# Tuning a minibinder against a rhodanese domain-containing protein

The target was a rhodanese domain-containing protein from Abyssibacter, possibly a single domain of it: MMATRRLRYWAALLAGLILCTACGSASDTPASVQQLGTQQAADAIARGVTTIDVRSEAEWAAGHVAGAQHVPVDAMSSTLPQLKLDPDAPVLLYCAAGGRASRAAETLRAAGFSRISVLKPGGFDTLRAAGVKTQQPGAGTPPN

The starting design was a 77-residue minibinder: SEEVKRRIEILEMIIMILSEISEMNERMIKENPKDKELVKILKKEIKILDEIEDKLGKILGKLIEEYKKLKEQENHN

Predicted complex (target, then binder):
Amino acid sequence: MMATRRLRYWAALLAGLILCTACGSASDTPASVQQLGTQQAADAIARGVTTIDVRSEAEWAAGHVAGAQHVPVDAMSSTLPQLKLDPDAPVLLYCAAGGRASRAAETLRAAGFSRISVLKPGGFDTLRAAGVKTQQPGAGTPPN
Amino acid sequence: SEEVKRRIEILEMIIMILSEISEMNERMIKENPKDKELVKILKKEIKILDEIEDKLGKILGKLIEEYKKLKEQENHN
Repeated sequence: MMATRRLRYWAALLAGLILCTACGSASDTPASVQQLGTQQAADAIARGVTTIDVRSEAEWAAGHVAGAQHVPVDAMSSTLPQLKLDPDAPVLLYCAAGGRASRAAETLRAAGFSRISVLKPGGFDTLRAAGVKTQQPGAGTPPN
Repeated sequence: SEEVKRRIEILEMIIMILSEISEMNERMIKENPKDKELVKILKKEIKILDEIEDKLGKILGKLIEEYKKLKEQENHN
């Protein structure tokens, strides 16, 4: 007699636990940073997605994606308000291989950006190899 | 050209693995901010991983260019 009542109590506890996990799953899907391969990132650039180069000043000066904005990864937090970007508009971050871009994307996410993409694996050199237009600041070609 | 494609795929996987290690180190820093010696070691490792990834990214770009040239040559045969 007493064993059957305790078995039914265990079944009720298991049913309650299942409902709790289902509720938790529904609430744990925040906006996430999307990782793109080189071709996907190239397509986003061609569509006019705001593109940010998070490499060093020296890397930027040596060549960057045409029309990109330059915000070194370590300066993202302090520079972001001055850019006056729409936090609901899509943004693409790239660096040399994706590591710095991932760190910069976390800064944007913490600042309330909702549509963040990162090129990883890949960066400037893979975008150039894929045919993305690049530019070099007007440092000029040395005279012959 | 199948060998160059395989090298591209392997290099992409290597970059992703190194990036995952760097992200784990960043999470560990955030979880242990008062352990100054651990934080110092992990920040140094992240810098080293970033430098390696950056060099591999350049190589990846060159391999993609080489692959495209080989495929172009195959289309003319």

All structures here were computed, so every effect on binding is a prediction rather than a measurement.

The binder met the target with two helices. On its first helix, Glu12, Ile15 and Met16 gathered around target Pro121, Ser19 and Glu23 engaged target Lys120, and Glu26 paired with target Arg103. On its second, Asp50 and Asp54 formed salt bridges with target Arg103 and Arg100, respectively. Farther along, that helix lay against a target helix bearing Asp125, Thr126 and Ala129.

Each mutant was made from the best design so far, called the parent, and compared with it. Mutation names always refer to the binder.

## Around target Thr126 and across to Arg103

M16E/G61V was far less likely to bind, by the model, and no reliable bound arrangement emerged. Binder Met16 had rested against target Lys120 and Pro121, while Gly61 had grazed target Asp125, Thr126 and Ala129. A charge in the first contact or a branched side chain in the second could each have been responsible.

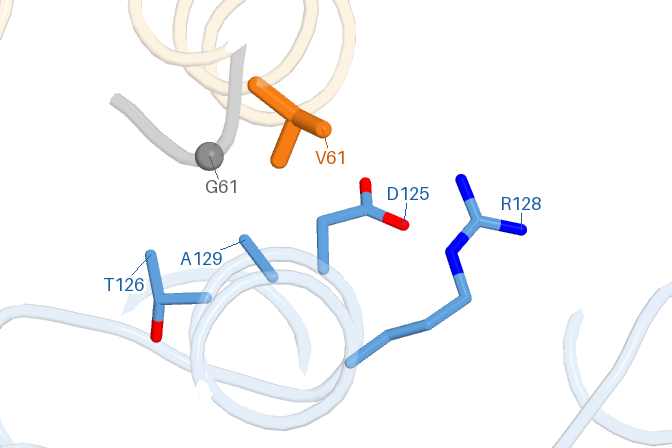
G61V near target Asp125, Thr126 and Ala129, with the old residue in gray, the new one in orange and target residues in blue. Dashes in these pictures mark polar contacts in a single prediction; a bond that most other predictions lack is treated as absent in the text.

L60S alone sharply lowered the predicted chance of binding. Binder Leu60 had packed against target Thr126, and with serine the binder could not be placed with confidence. A small polar side chain probably could not replace leucine's nonpolar surface against the threonine.

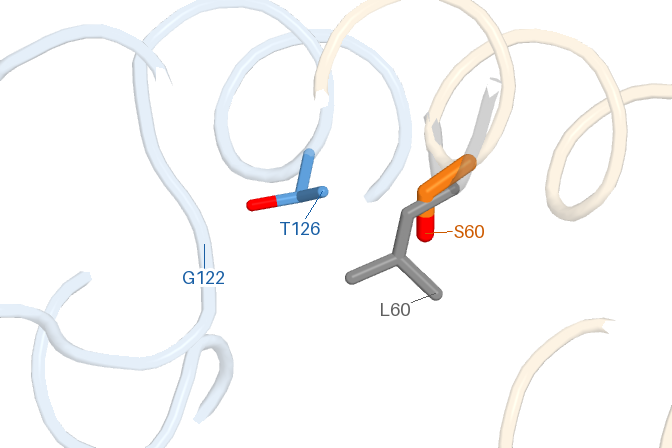
L60S beside target Gly122 and Thr126.

With G57D/K58S, the model again found binding much less likely, and the complex was uncertain. Binder Gly57 had lightly brushed target Ala96, Ala97, Asp125 and Thr126, and binder Lys58 had leaned on that same aspartate. The new acid may have crowded a close approach, although its effect could not be separated from the loss of lysine.

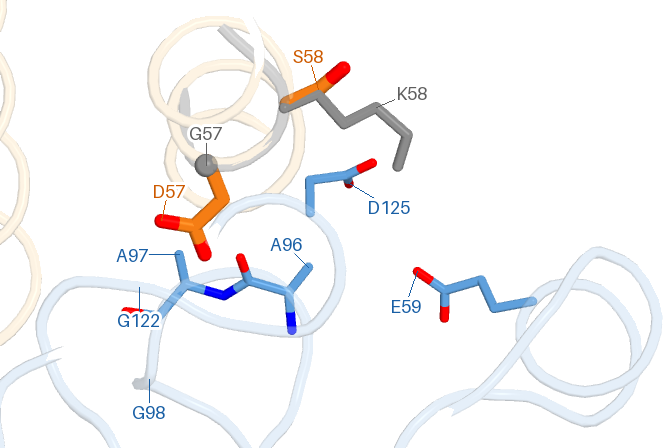
G57D/K58S laid onto the parent's pose, near target Ala96, Ala97 and Asp125.

E26S/G61R also came out far less likely to bind in the prediction, with no dependable pose. Serine removed the acid that had paired with target Arg103, while arginine added a long, charged side chain facing the target helix around Thr126. Either could have contributed.

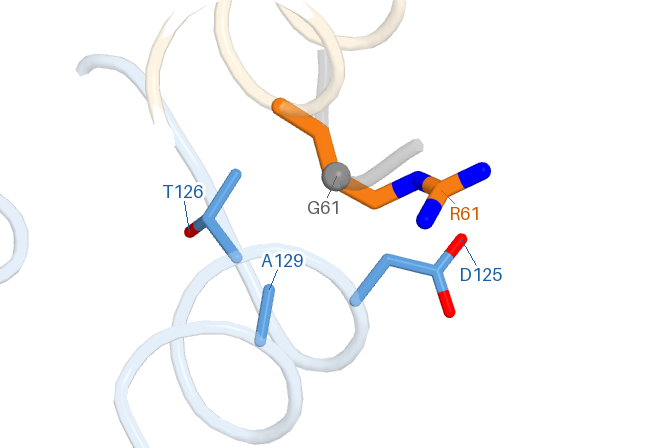
G61R with target Asp125, Thr126 and Ala129.

For K30E/D50H, the computed likelihood of binding fell steeply, and the binder's placement was unresolved. Binder Lys30 had made no consistent contact, whereas Asp50 had formed a salt bridge with target Arg103. Losing that charge pair was the more direct explanation.

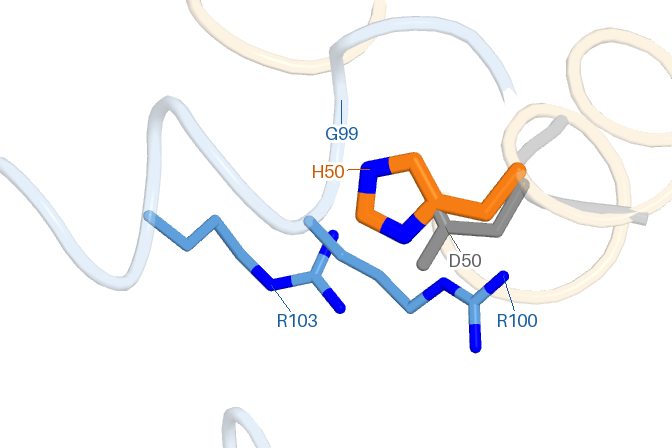
D50H laid onto the parent's pose, near target Gly99, Arg100 and Arg103.

I46L/L60A made binding much less likely, by the model. Binder position 46 went from a glancing contact with target Arg103 to no steady contact, and binder Ala60 hardly reached target Thr126. Together with the serine mutant, this suggested that position 60 needed enough bulk to span the gap.

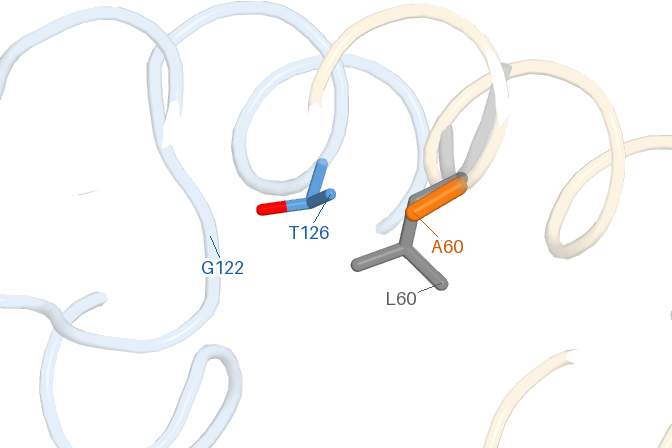
L60A beside target Gly122 and Thr126.

K58P/L60F was predicted to be less likely to bind, though by a smaller margin. Binder Pro58 still touched target Asp125, binder Phe60 reached target Pro121 and Gly122 as well as Thr126, and binder Glu53 gained contact with target Ala97. The broader contacts did not explain the decline. Proline may have strained the helix, or the ring may have fitted less comfortably than leucine.

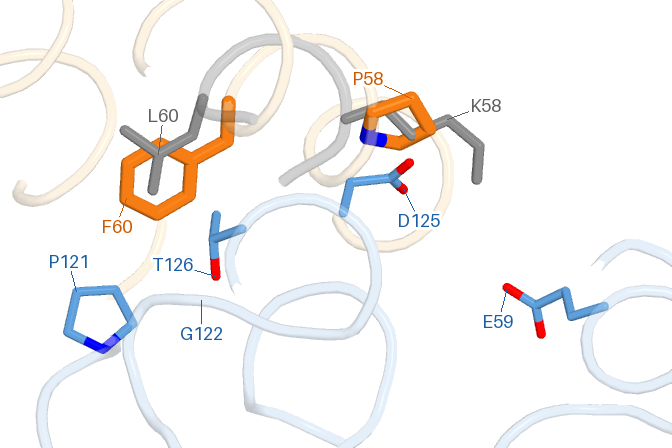
K58P/L60F with target Pro121, Gly122, Asp125 and Thr126.

## The target's Arg103 helix and the loop before it

E26M left the design about as likely to bind, by the model, and the parent was kept. Methionine gave up the salt bridge with target Arg103 but still lay against it. Arginine offers a hydrocarbon stem as well as a charge, so packing may have been sufficient here.

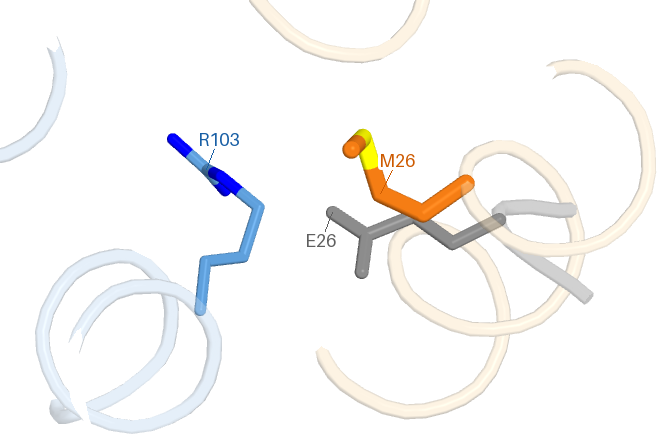
E26M beside target Arg103.

E23L was more likely to bind in the prediction and became the new parent. Binder Glu23 had paired with target Lys120, whereas leucine settled against target Ser102, Arg103 and Glu106. Exposed salt bridges compete with water, and covering the carbon-rich parts of these polar side chains was plausibly worth more.

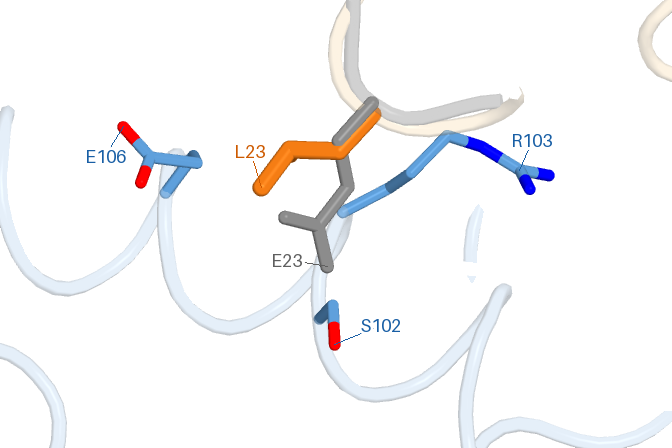
E23L with target Ser102, Arg103 and Glu106, the old binder laid onto the new pose.

Adding E53D/K68P made predicted binding far less likely. In the parent, binder Glu53 touched target Ala97 and hydrogen-bonded to the backbone of target Gly99; aspartate kept these contacts and also bonded to the Ala97 backbone. Binder Pro68, however, lost lysine's hydrogen bond to the backbone of target Ala129. Binder Glu65 also left that alanine, and binder Asp54 left target Ala96. Proline may have disturbed the end of the helix, but neither mutation was tested alone.

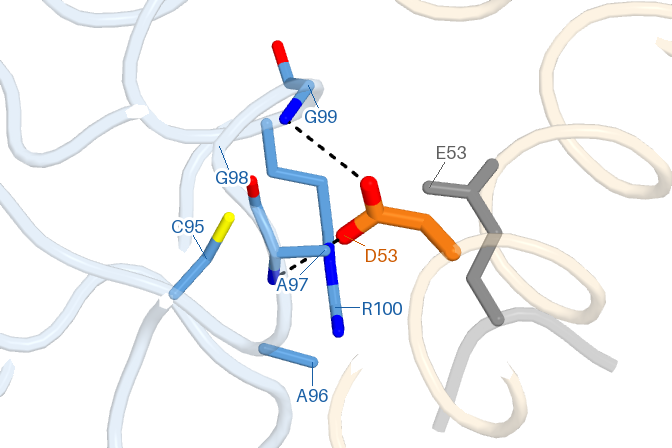
E53D beside the target segment from Cys95 to Arg100.

D50N, by the model, greatly reduced the likelihood of binding. Binder Asp50 had packed against target Arg100 and paired with target Arg103. Asparagine only skimmed the latter, which also lost its hydrogen bond with binder Ser22. Because asparagine is nearly the same size as aspartate, the result pointed to the negative charge as the important feature.

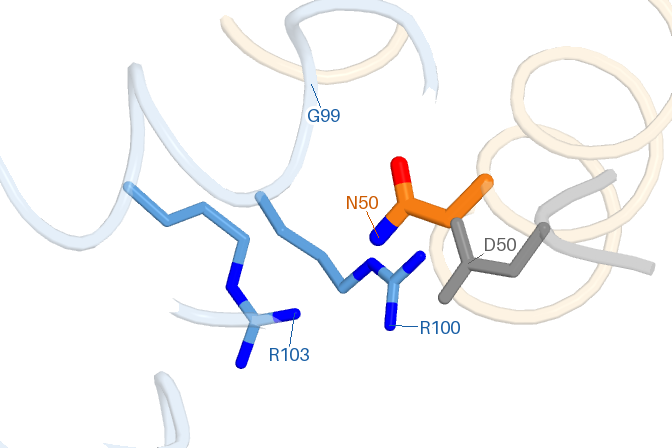
D50N near target Gly99, Arg100 and Arg103.

L23V/I64Y raised the computed likelihood of binding and was carried forward. Binder Val23 retained only the contact with target Ser102. At binder position 64, tyrosine kept target Thr126 and exchanged target Ala129 for Thr38. Meanwhile, binder Asp54 lost contact with target Ala96, and binder Lys68 lost its bond to the target backbone. The ring's longer reach may have outweighed these losses, though the gain belonged to the pair.

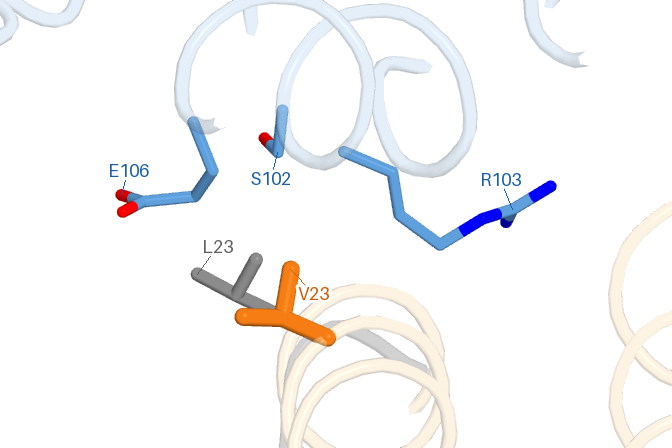
L23V with target Ser102, Arg103 and Glu106.

## Between the target's Pro121 loop and its arginines

M16I/G61H was much less likely to bind than this parent, according to the model. Binder Ile16 kept target Pro121 but lost Lys120, and binder His61 pressed against target Asp125. Binder Ile46 and Asp54 gained contacts with the target arginines, but binder Ser19, Ser22 and Glu53 lost interactions with target Gly99, Arg103 and Ala97, respectively. Such scattered changes suggested that the binder had shifted, perhaps to accommodate histidine.

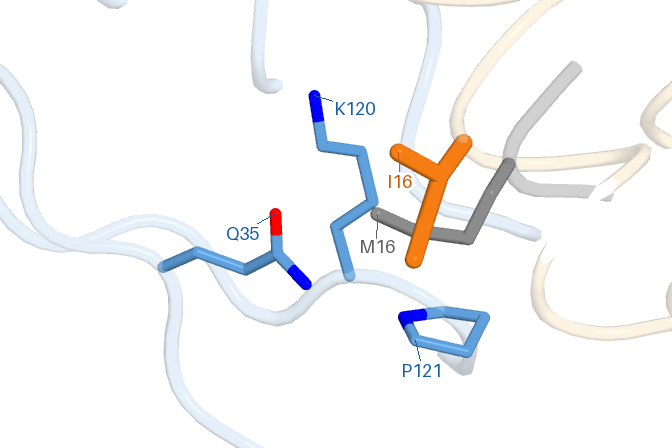
M16I near target Gln35, Lys120 and Pro121.

The model rated E26H/K58E about equally likely to bind, so the parent stayed. Binder His26 lost the salt bridge but packed against target Arg103 and Glu106, while binder Glu58 scarcely met target Asp125. Binder Ile46 and Asp54 picked up packing with target Arg103 and Ala96, and binder Arg27 approached the like-charged target Arg109. Gains and losses may have balanced.

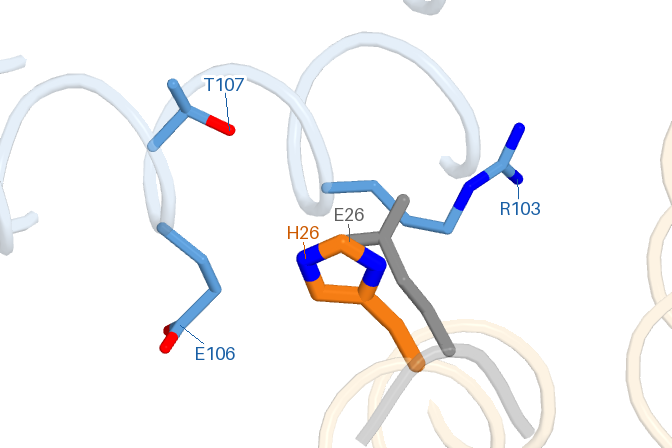
E26H with target Arg103, Glu106 and Thr107.

After S19W/G57S, binding was far less likely in the prediction, and no trustworthy complex was found. Binder Ser19 had hydrogen-bonded to target Lys120 and the backbone of target Gly99, a niche probably too tight for tryptophan. Serine at binder position 57 also added bulk where glycine had passed close to the target.

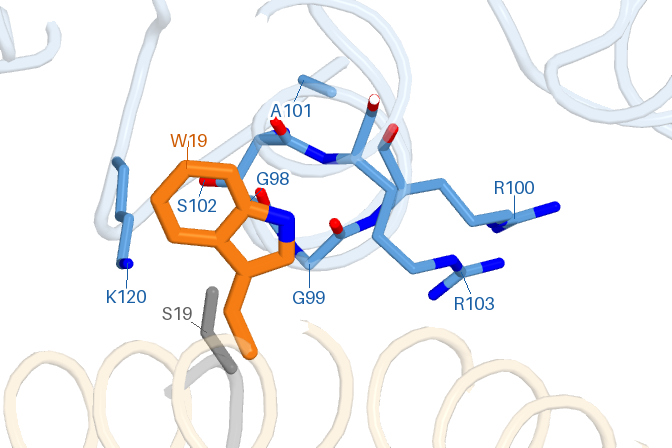
S19W laid onto the parent's pose, near target Gly99, Ser102, Arg103 and Lys120.

D50I made the design less likely to bind, by the model. Isoleucine kept the packing against target Arg100 but could not pair with target Arg103. Binder Asp54 gained contacts with target Ala96 and Arg100, while binder Ser19, Ser22 and Val23 lost interactions with target Gly99, Arg103 and Ser102. Packing apparently made up for only part of the missing charge.

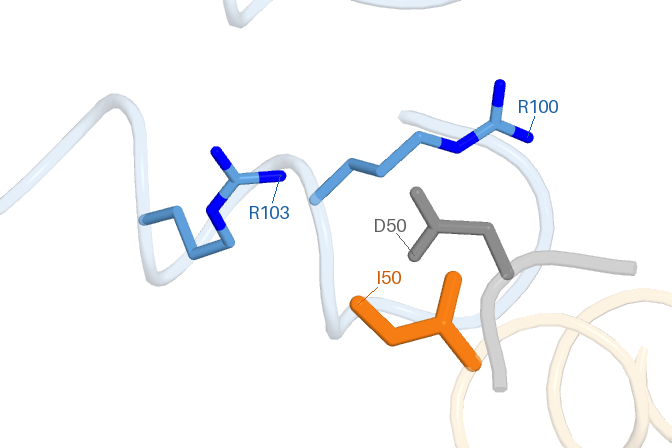
D50I beside target Arg100 and Arg103.

E12M also lowered the predicted likelihood of binding. Methionine lay against target Pro121 as glutamate had, and binder Lys68 regained its bond to the backbone of target Ala129. The contacts did not account for this result.

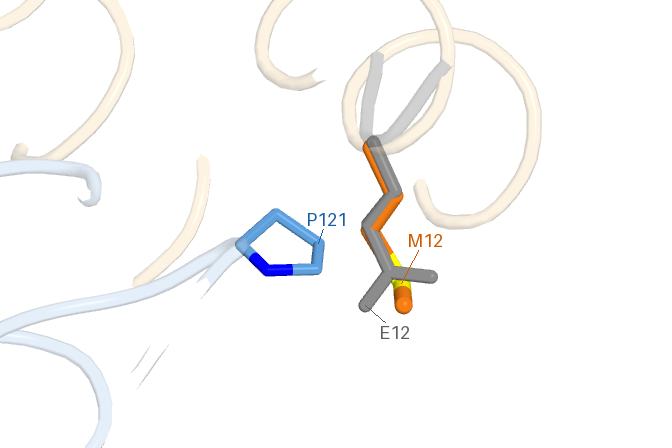
E12M beside target Pro121.

With N25D/D54T, the model judged binding more likely, and the mutant became the parent. Binder position 25 had no steady target contact before or after. Binder Asp54 had sat near the like-charged target Glu59, and in the outgoing parent it lacked its original salt bridge. Neutral threonine removed that repulsion and hydrogen-bonded to target Arg100, although binder Arg27 moved near target Arg109. Relief of the acid pairing was a plausible cause, but a contribution from N25D could not be excluded.

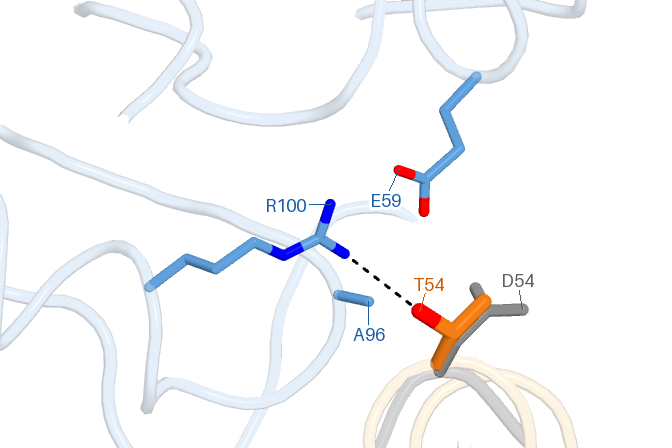
D54T with target Glu59, Ala96 and Arg100.

## The whole interface

The best design carried E23V/N25D/D54T/I64Y. By the model, it was far more likely to bind than the start, and its interface was predicted with confidence.

Its sequence was: SEEVKRRIEILEMIIMILSEISVMDERMIKENPKDKELVKILKKEIKILDEIETKLGKILGKLYEEYKKLKEQENHN

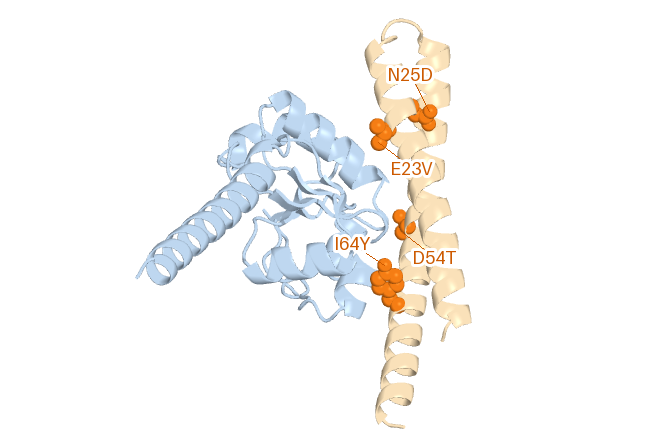
The final complex, with the target in pale blue, the binder in pale orange and the side chains changed from the start as orange spheres.

The predictions favored an acid at binder position 50, facing target Arg100 and Arg103, and a medium-sized nonpolar side chain, leucine, at binder position 60 against target Thr126. Binder Glu12, Ile15 and Met16 surrounded target Pro121, while binder Ser19 and Glu53 bonded to the backbone of target Gly99. Improvements came with a nonpolar residue at binder position 23 and, in paired mutations, tyrosine at 64 and a neutral hydrogen-bonding residue at 54. Binder position 26 tolerated side chains that still packed against target Arg103.

The predictions disfavored neutralizing binder Asp50, shrinking Leu60 or replacing Glu12 with methionine. They also went against every mutant that enlarged binder Gly57, Gly61 or Ser19, replaced Met16, or put proline in the second helix, although those changes always came paired with another mutation.